Student: The target is a cupin domain-containing protein from Pseudomonas: MSGLTFFKLSDPGIGETGAPAADRLVEGAPTWTTWQLDQQSDRNVATGIWEVTPGAYRSVKGTTWEYCHILSGVSELIEDGQLPRRIQAGDSFVMKPGFTGVWKVLETTRKVWVTVEQQE

The starting nanobody, numbered sequentially along its chain, is: QVQLQESGGGLVQAGGSLRLSCATSTHDSSIYALAWFRQAPGKEREFVAVLNLVRGSTDYANSVKNRFTISRDNAKNTVYLQMNSLKPEDTAVYYCAALVEGDRPRDGYATVNWGQGTQVTVSS

Predicted complex (target, then binder):
């Protein structure tokens, strides 16, 4: 058994499609695909790829700590009460537990992500 | 699962008009938005228009504003896309989509149900 999981960025396989919930839709009709490529359930850790089409939605992290690295596209992150921050290919950031804001997708955006869920 | 059936595609000259229809299932009250997308050969599927059923509002891609209108006939469970002043750049397969509330809202998750698509071709 390999101790490695590799991400196939050009062909990640069949992903799970989704969209913002009704109370989180801000603009347009953004839709996304999530590929969960590895998971450590006993440590509440998961990682994978995510891609979203243009539009805007409210992002609420609750108990999730999430590291993101942007592979392609252009978006803005607009934390409640803050000025917009542009994000694009090559950028990395963390959305901490309790984050609330708007993710505005200007060009289809793809990221690698790592989530850690805090126990409640 | 919501079933979607598009119709009304075809060939039209530049400057012309076309009306697309999408029949929706009568049994899924969890639909909160109905949308149109399009995909031209070699391009990504792109947003065209959305009708937000919760707020009663509409939104459009900049490239189609003031030319396209999304509407719904509640009695027929049908959503329409009226396309006026068509350009060759509007040539694409047009897809109807239903945004359906998921079972766990904690992550902002909803599902998307897609129709089969209808071809629109705009000749110059």
């Amino acid at each position: 058994m390999s101790g490695l999981t590799f991400f196939k960025l050009s062909d990640p396989g069949i992903g799970e499609t989704g969209a913002p919930a009704a109370d989180r839709l801000v603009e347009g009709a953004p839709t996304w695909t999530t590929w969960q490529l590895d998971q450590q359930s006993d440590r509440n850790v998961a990682t994978g790829i995510w891609e979203v089409t243009p539009g805007a939605y409210r992002s609420v992290k609750g108990t999730t700590w999430e590291y993101c690295h942007i592979l392609s596209g252009v978006s803005e992150l607009i934390e409640d009460g803050q000025l917009p921050r542009r994000i694009q290919a090559g950028d990395s950031f963390v959305m901490k537990p309790g984050f609330t804001g708007v993710w505005k997708v200007l060009e289809t955006t793809r990221k690698v992500w790592v989530t850690v869920e805090q126990q409640e | 699962q919501v079933q979607l059936q598009e119709s009304g595609g075809g060939l039209v000259q530049a400057g012309g008009s076309l009306r697309l229809s999408c029949a929706t299932s009568t049994h899924d009250s969890s639909i909160y938005a109905l949308a149109w997308f399009r995909q031209a050969p070699g391009k990504e599927r792109e947003f065209v228009a959305v009708l937000n059923l919760v707020r009663g509002s509409t939104d459009y891609a900049n490239s189609v504003k003031n030319r396209f209108t999304i509407s719904r006939d509640n009695a027929k469970n049908t959503v329409y896309l009226q396309m006026n002043s068509l350009k060759p750049e509007d040539t694409a397969v047009y897809y109807c989509a239903a945004l359906v509330e998921g079972d766990r809202p904690r992550d902002g998750y909803a599902t998307v149900n897609w129709g089969q698509g209808t071809q629109v071709t705009v000749s110059s």

Tutor: All structures and binding effects here are computed predictions, not experimental measurements.

Student: What is the expected outcome of Y32F relative to the starting design?

Tutor: Binding is predicted to improve greatly, so this becomes the running best. In CDR1, Tyr32 hydrogen-bonds to the backbone of target Pro20 and packs against Ala21, Ala22 and Leu25. Phenylalanine keeps only the two alanine contacts. A ring without a hydroxyl may suit that nonpolar patch, but the contacts alone don't explain the gain.

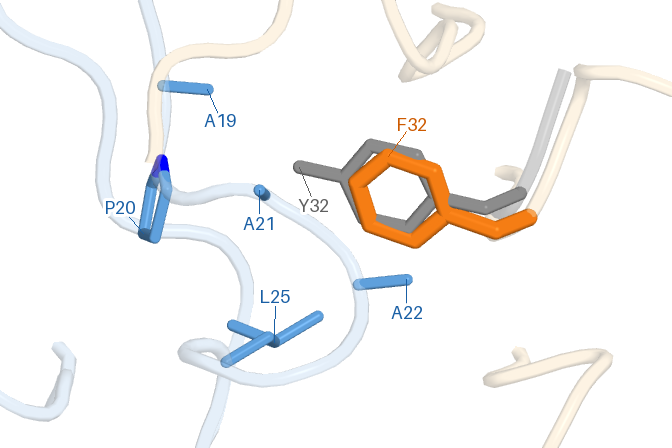
Y32F, with the old side chain gray, the new one orange, and target residues including Pro20, Ala21, Ala22 and Leu25 blue. Throughout, dashed lines are the polar contacts of just the one model drawn; the text follows the consensus of the predictions, so the two can differ.

Student: Would you expect R55I to destabilise the complex?

Tutor: Yes, it is predicted to be less stable than the running best. Arg55 in CDR2 only grazes target Leu25 and Val26, and isoleucine makes no lasting contact. This peripheral site may prefer a flexible, polar side chain.

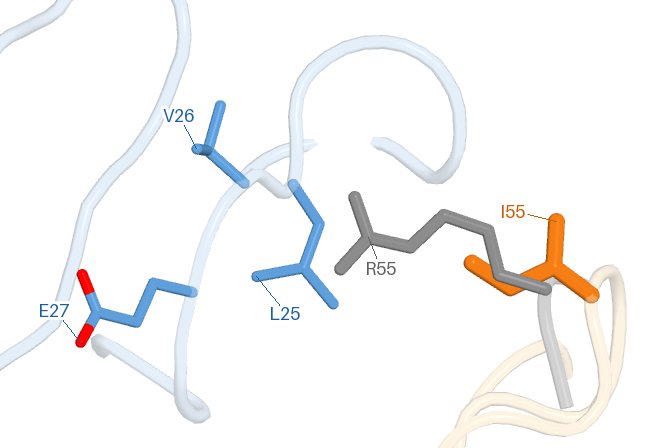
R55I beside target Leu25, Val26 and Glu27.

Student: Would A110L make a stronger or a weaker candidate?

Tutor: Much weaker, by prediction. Ala110 in CDR3 forms a backbone-to-backbone hydrogen bond with Ala19, in a target strand. With leucine, the binder has no reliable modelled placement. Such pairing brings two chains close together, perhaps too close for a larger side chain.

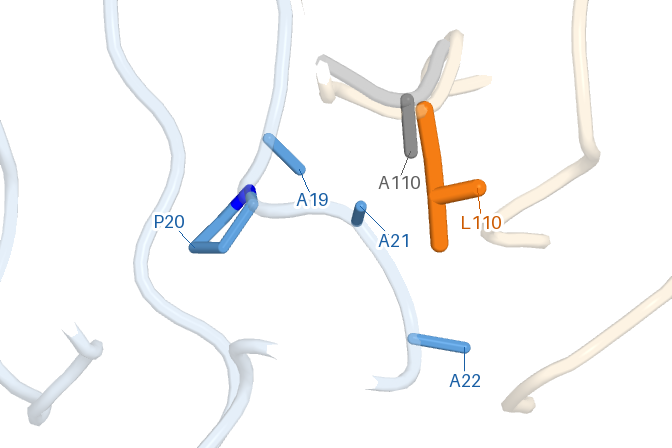
A110L with target Ala19 through Ala22.

Student: How is G108F expected to compare with the running best?

Tutor: Binding is likely impaired. Gly108 in CDR3 pairs its backbone with that of target Ala21. Phenylalanine loses that hydrogen bond and merely brushes Pro20, Ala21 and Arg24. Binder Ala110 gains packing against target Ala19, while binder Val112 loses it against Thr31. Glycine's compactness or flexibility probably permits the pairing.

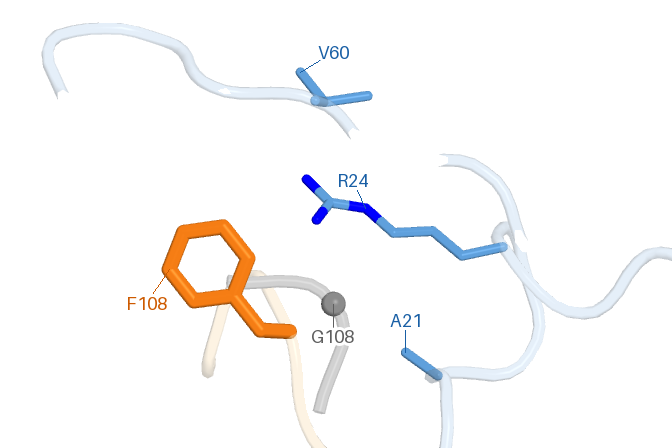
G108F with target Ala21, Arg24 and Val60.

Student: Would A110Q destabilise the complex?

Tutor: Yes, severely, the predictions suggest. The alanine's backbone bond to target Ala19 again gives way to an uncertain binding arrangement. Polar glutamine fares like nonpolar leucine, which points to size as the problem.

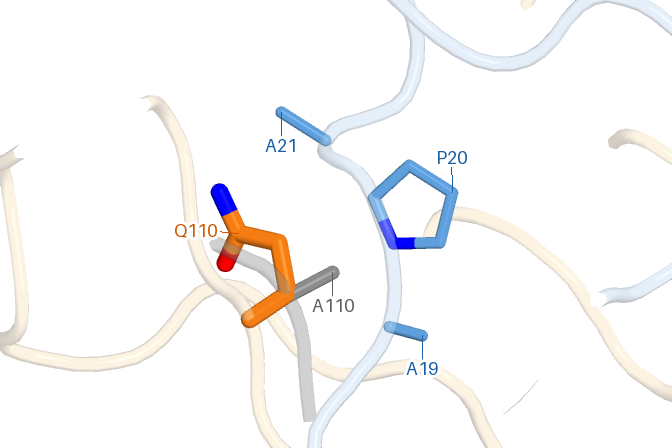
A110Q with target Ala19, Pro20 and Ala21.

Student: Is the E101L variant stronger or weaker?

Tutor: It is predicted to be far weaker. Glu101 in CDR3 hydrogen-bonds to the backbone of Ala22, in a short target helix, despite sitting near the similarly charged Asp23. Leucine removes the charge, but its side chain cannot hydrogen-bond, and no dependable complex emerges. The bond seems to matter more than the repulsion.

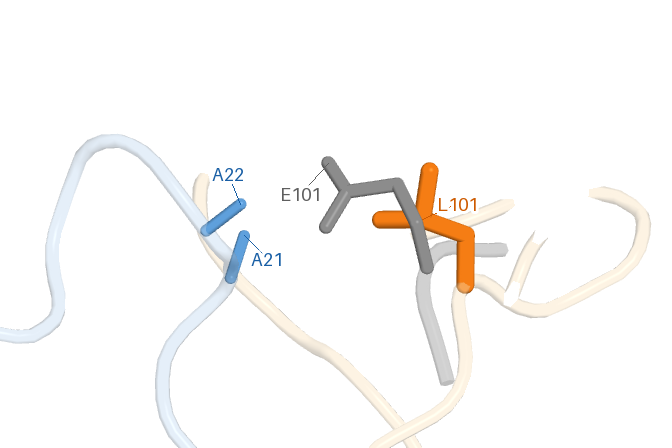
E101L with target Ala21 and Ala22.

Student: What is the expected effect of R55Y?

Tutor: Binding is likely poorer than in the running best. Arginine's light touch on target Leu25 and Val26 disappears, and tyrosine, like isoleucine, finds no stable partner. Such faint contacts don't fully explain either loss.

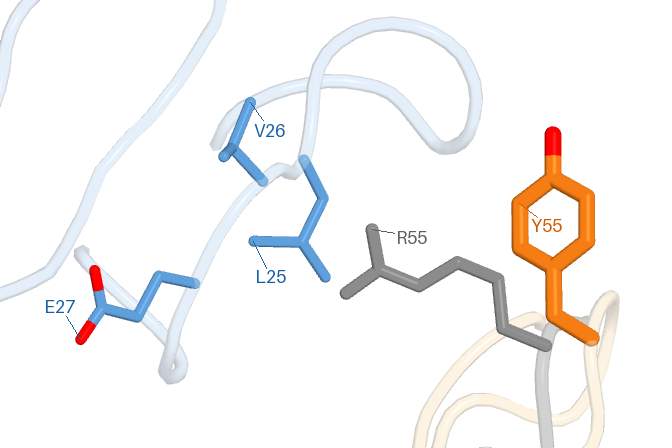
R55Y beside target Leu25, Val26 and Glu27.

Student: Would you expect D59K to destabilise the complex?

Tutor: Yes, a large loss of stability is predicted. Asp59 in CDR2 packs against target Gly28 and hydrogen-bonds to its backbone, close to the negative Glu27. Lysine packs against both residues and forms a salt bridge with Glu27, but loses the hydrogen bond. An exposed salt bridge competes with water, and apparently cannot replace that backbone anchor.

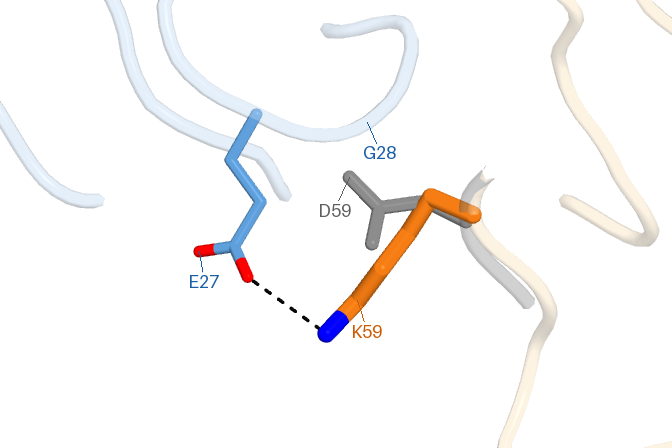
D59K with target Glu27 and Gly28.

Student: Does L99S give a stronger or a weaker candidate?

Tutor: Weaker, according to the predictions. Leu99 in CDR3 packs against target Ala19, which the smaller serine hardly reaches. Binder Val112 also loses its packing against target Thr31. Serine probably leaves this space underfilled.

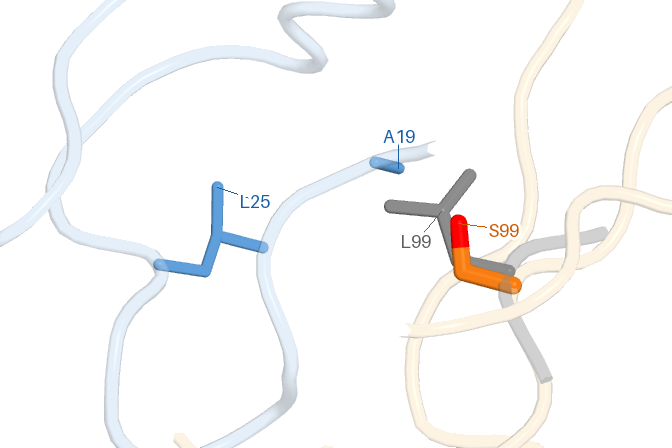
L99S with target Ala19 and Leu25.

Student: How should D59Y compare with the running best?

Tutor: Predicted binding is greatly impaired. Aspartate's hold on target Gly28 is not reproduced, and the binder cannot be placed with confidence. Tyrosine can hydrogen-bond, but its long, rigid side chain presumably cannot do so from the same spot.

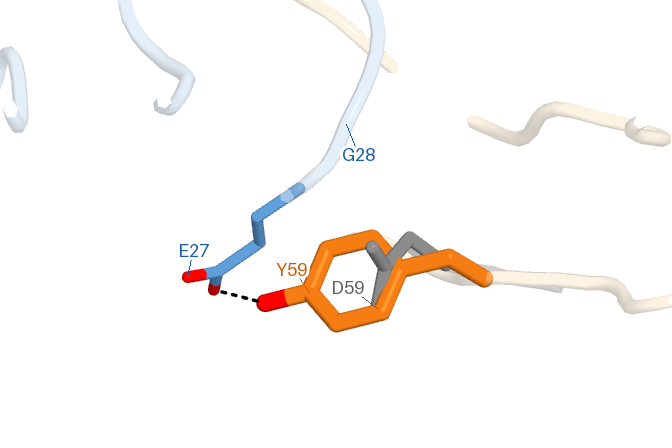
D59Y with target Glu27 and Gly28.

Student: Would D107Q destabilise the complex?

Tutor: No, predicted stability stays about the same, and the running best is unchanged. Asp107 in CDR3 only skims target Arg24, and glutamine has no persistent contact, so there seems little to lose in this design.

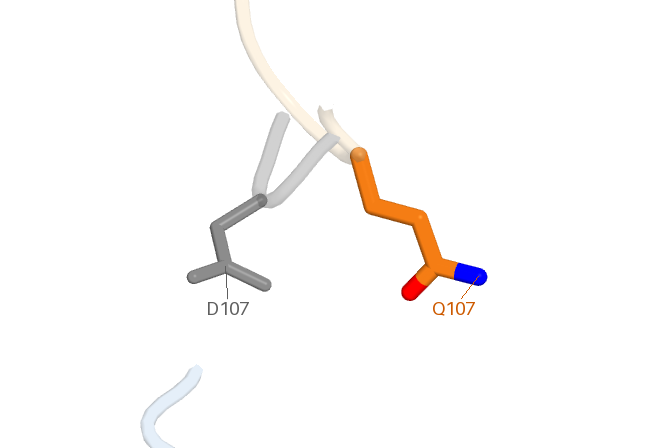
D107Q, with no target residue near enough to be drawn.

Student: Would D59P be stronger or weaker?

Tutor: Much weaker, in the modelling, with no trustworthy binding arrangement. Proline lacks the carboxylate that aspartate offers the backbone of target Gly28, and it may also distort the binder's own backbone.

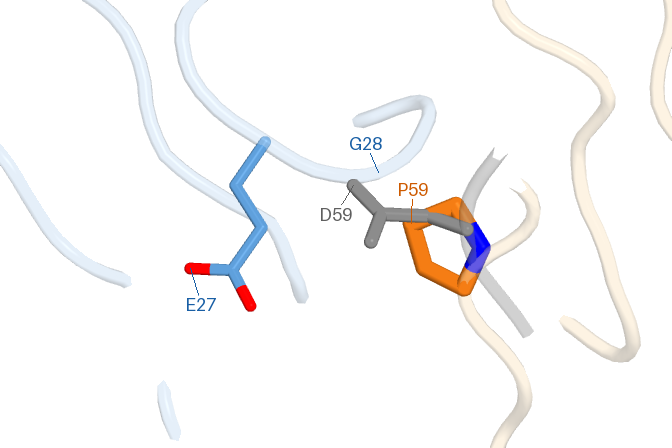
D59P with target Glu27 and Gly28.

Student: What outcome is expected for E101N?

Tutor: Binding is likely comparable to the running best, so glutamate stays. Asparagine keeps the hydrogen bond to target Ala22 and removes the like-charge pairing with Asp23. Taken with the leucine variant, this suggests that the position needs hydrogen bonding and that charge matters little.

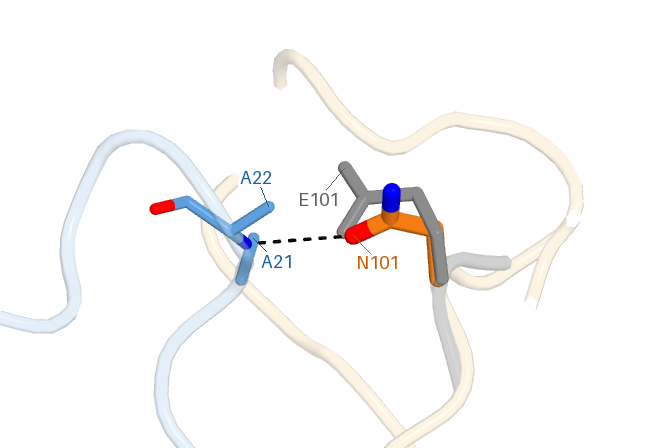
E101N with target Ala21 and Ala22.

Student: Would you expect L99Y to destabilise the complex?

Tutor: No, it is predicted to stabilise it, and this replacement joins Y32F in the running best. Where leucine packs only against target Ala19, tyrosine also reaches Ala29 and Thr31 and hydrogen-bonds to the Ala29 backbone. Binder Asp107 gains a salt bridge with target Arg24, while binder Phe47 and Val112 lose packing against Gly28 and Thr31, respectively. The ring's reach and polar tip plausibly let it bridge the target's strand and loop.

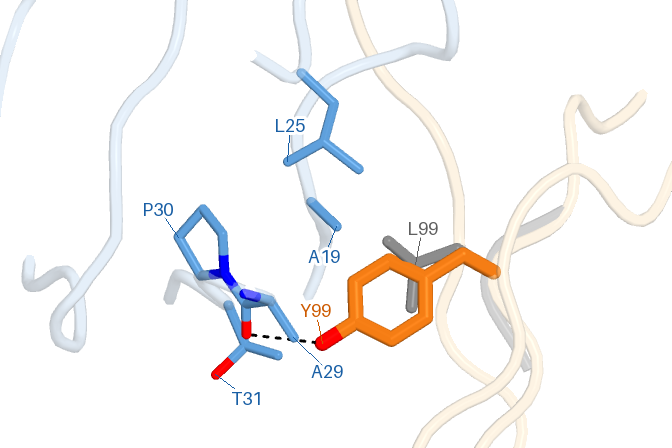
L99Y with target Ala19, Leu25, Ala29, Pro30 and Thr31.

Student: Is Y99I stronger or weaker than that running best?

Tutor: It is predicted to be far weaker. Isoleucine gives up tyrosine's packing and hydrogen bond, only brushing target Ala19, Pro20 and Ala29. The salt bridge from binder Asp107 to target Arg24 also goes. Hydrophobicity alone appears insufficient without the right shape and length.

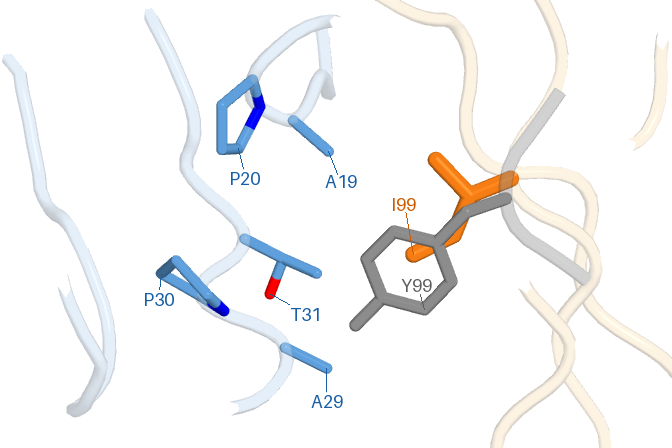
Y99I with target Ala19, Pro20, Ala29, Pro30 and Thr31.

Student: Which design is best overall?

Tutor: Y32F+L99Y, which has a confidently modelled interface and is predicted to bind far better than the start: QVQLQESGGGLVQAGGSLRLSCATSTHDSSIFALAWFRQAPGKEREFVAVLNLVRGSTDYANSVKNRFTISRDNAKNTVYLQMNSLKPEDTAVYYCAAYVEGDRPRDGYATVNWGQGTQVTVSS

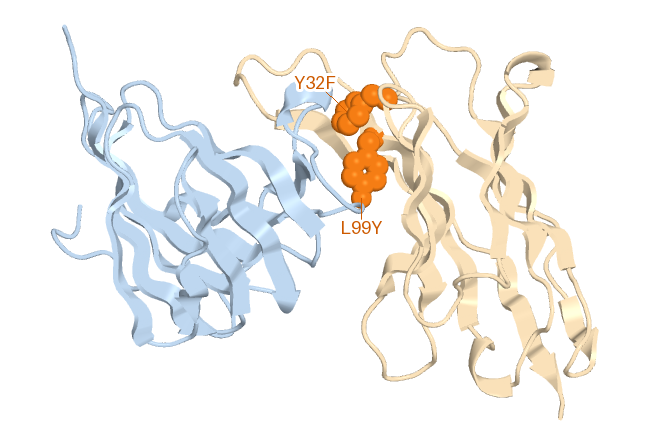
The final complex, with the target pale blue, the binder pale orange and the replaced side chains as orange spheres.

Student: What does this target want from a binder?

Tutor: The predictions favor gripping the backbone and small side chains from target Ala19 to Thr31. On the binder, they favor aromatic packing from Phe32 against Ala21 and Ala22, and from Tyr99 against Ala19, Ala29 and Thr31, with its hydrogen bond to Ala29. Binder Phe37, Phe47 and Val50 also cover Ala29, though no variant tests them.

They favor small residues at binder 108 and 110 for backbone pairing, aspartate at 59 to bond with target Gly28, glutamate or asparagine at 101 to bond with Ala22, and keeping Arg55. They disfavor bulk at the backbone pairings, serine or isoleucine at 99, and giving up a hydrogen bond at 59 or 101 to relieve a like-charge pairing.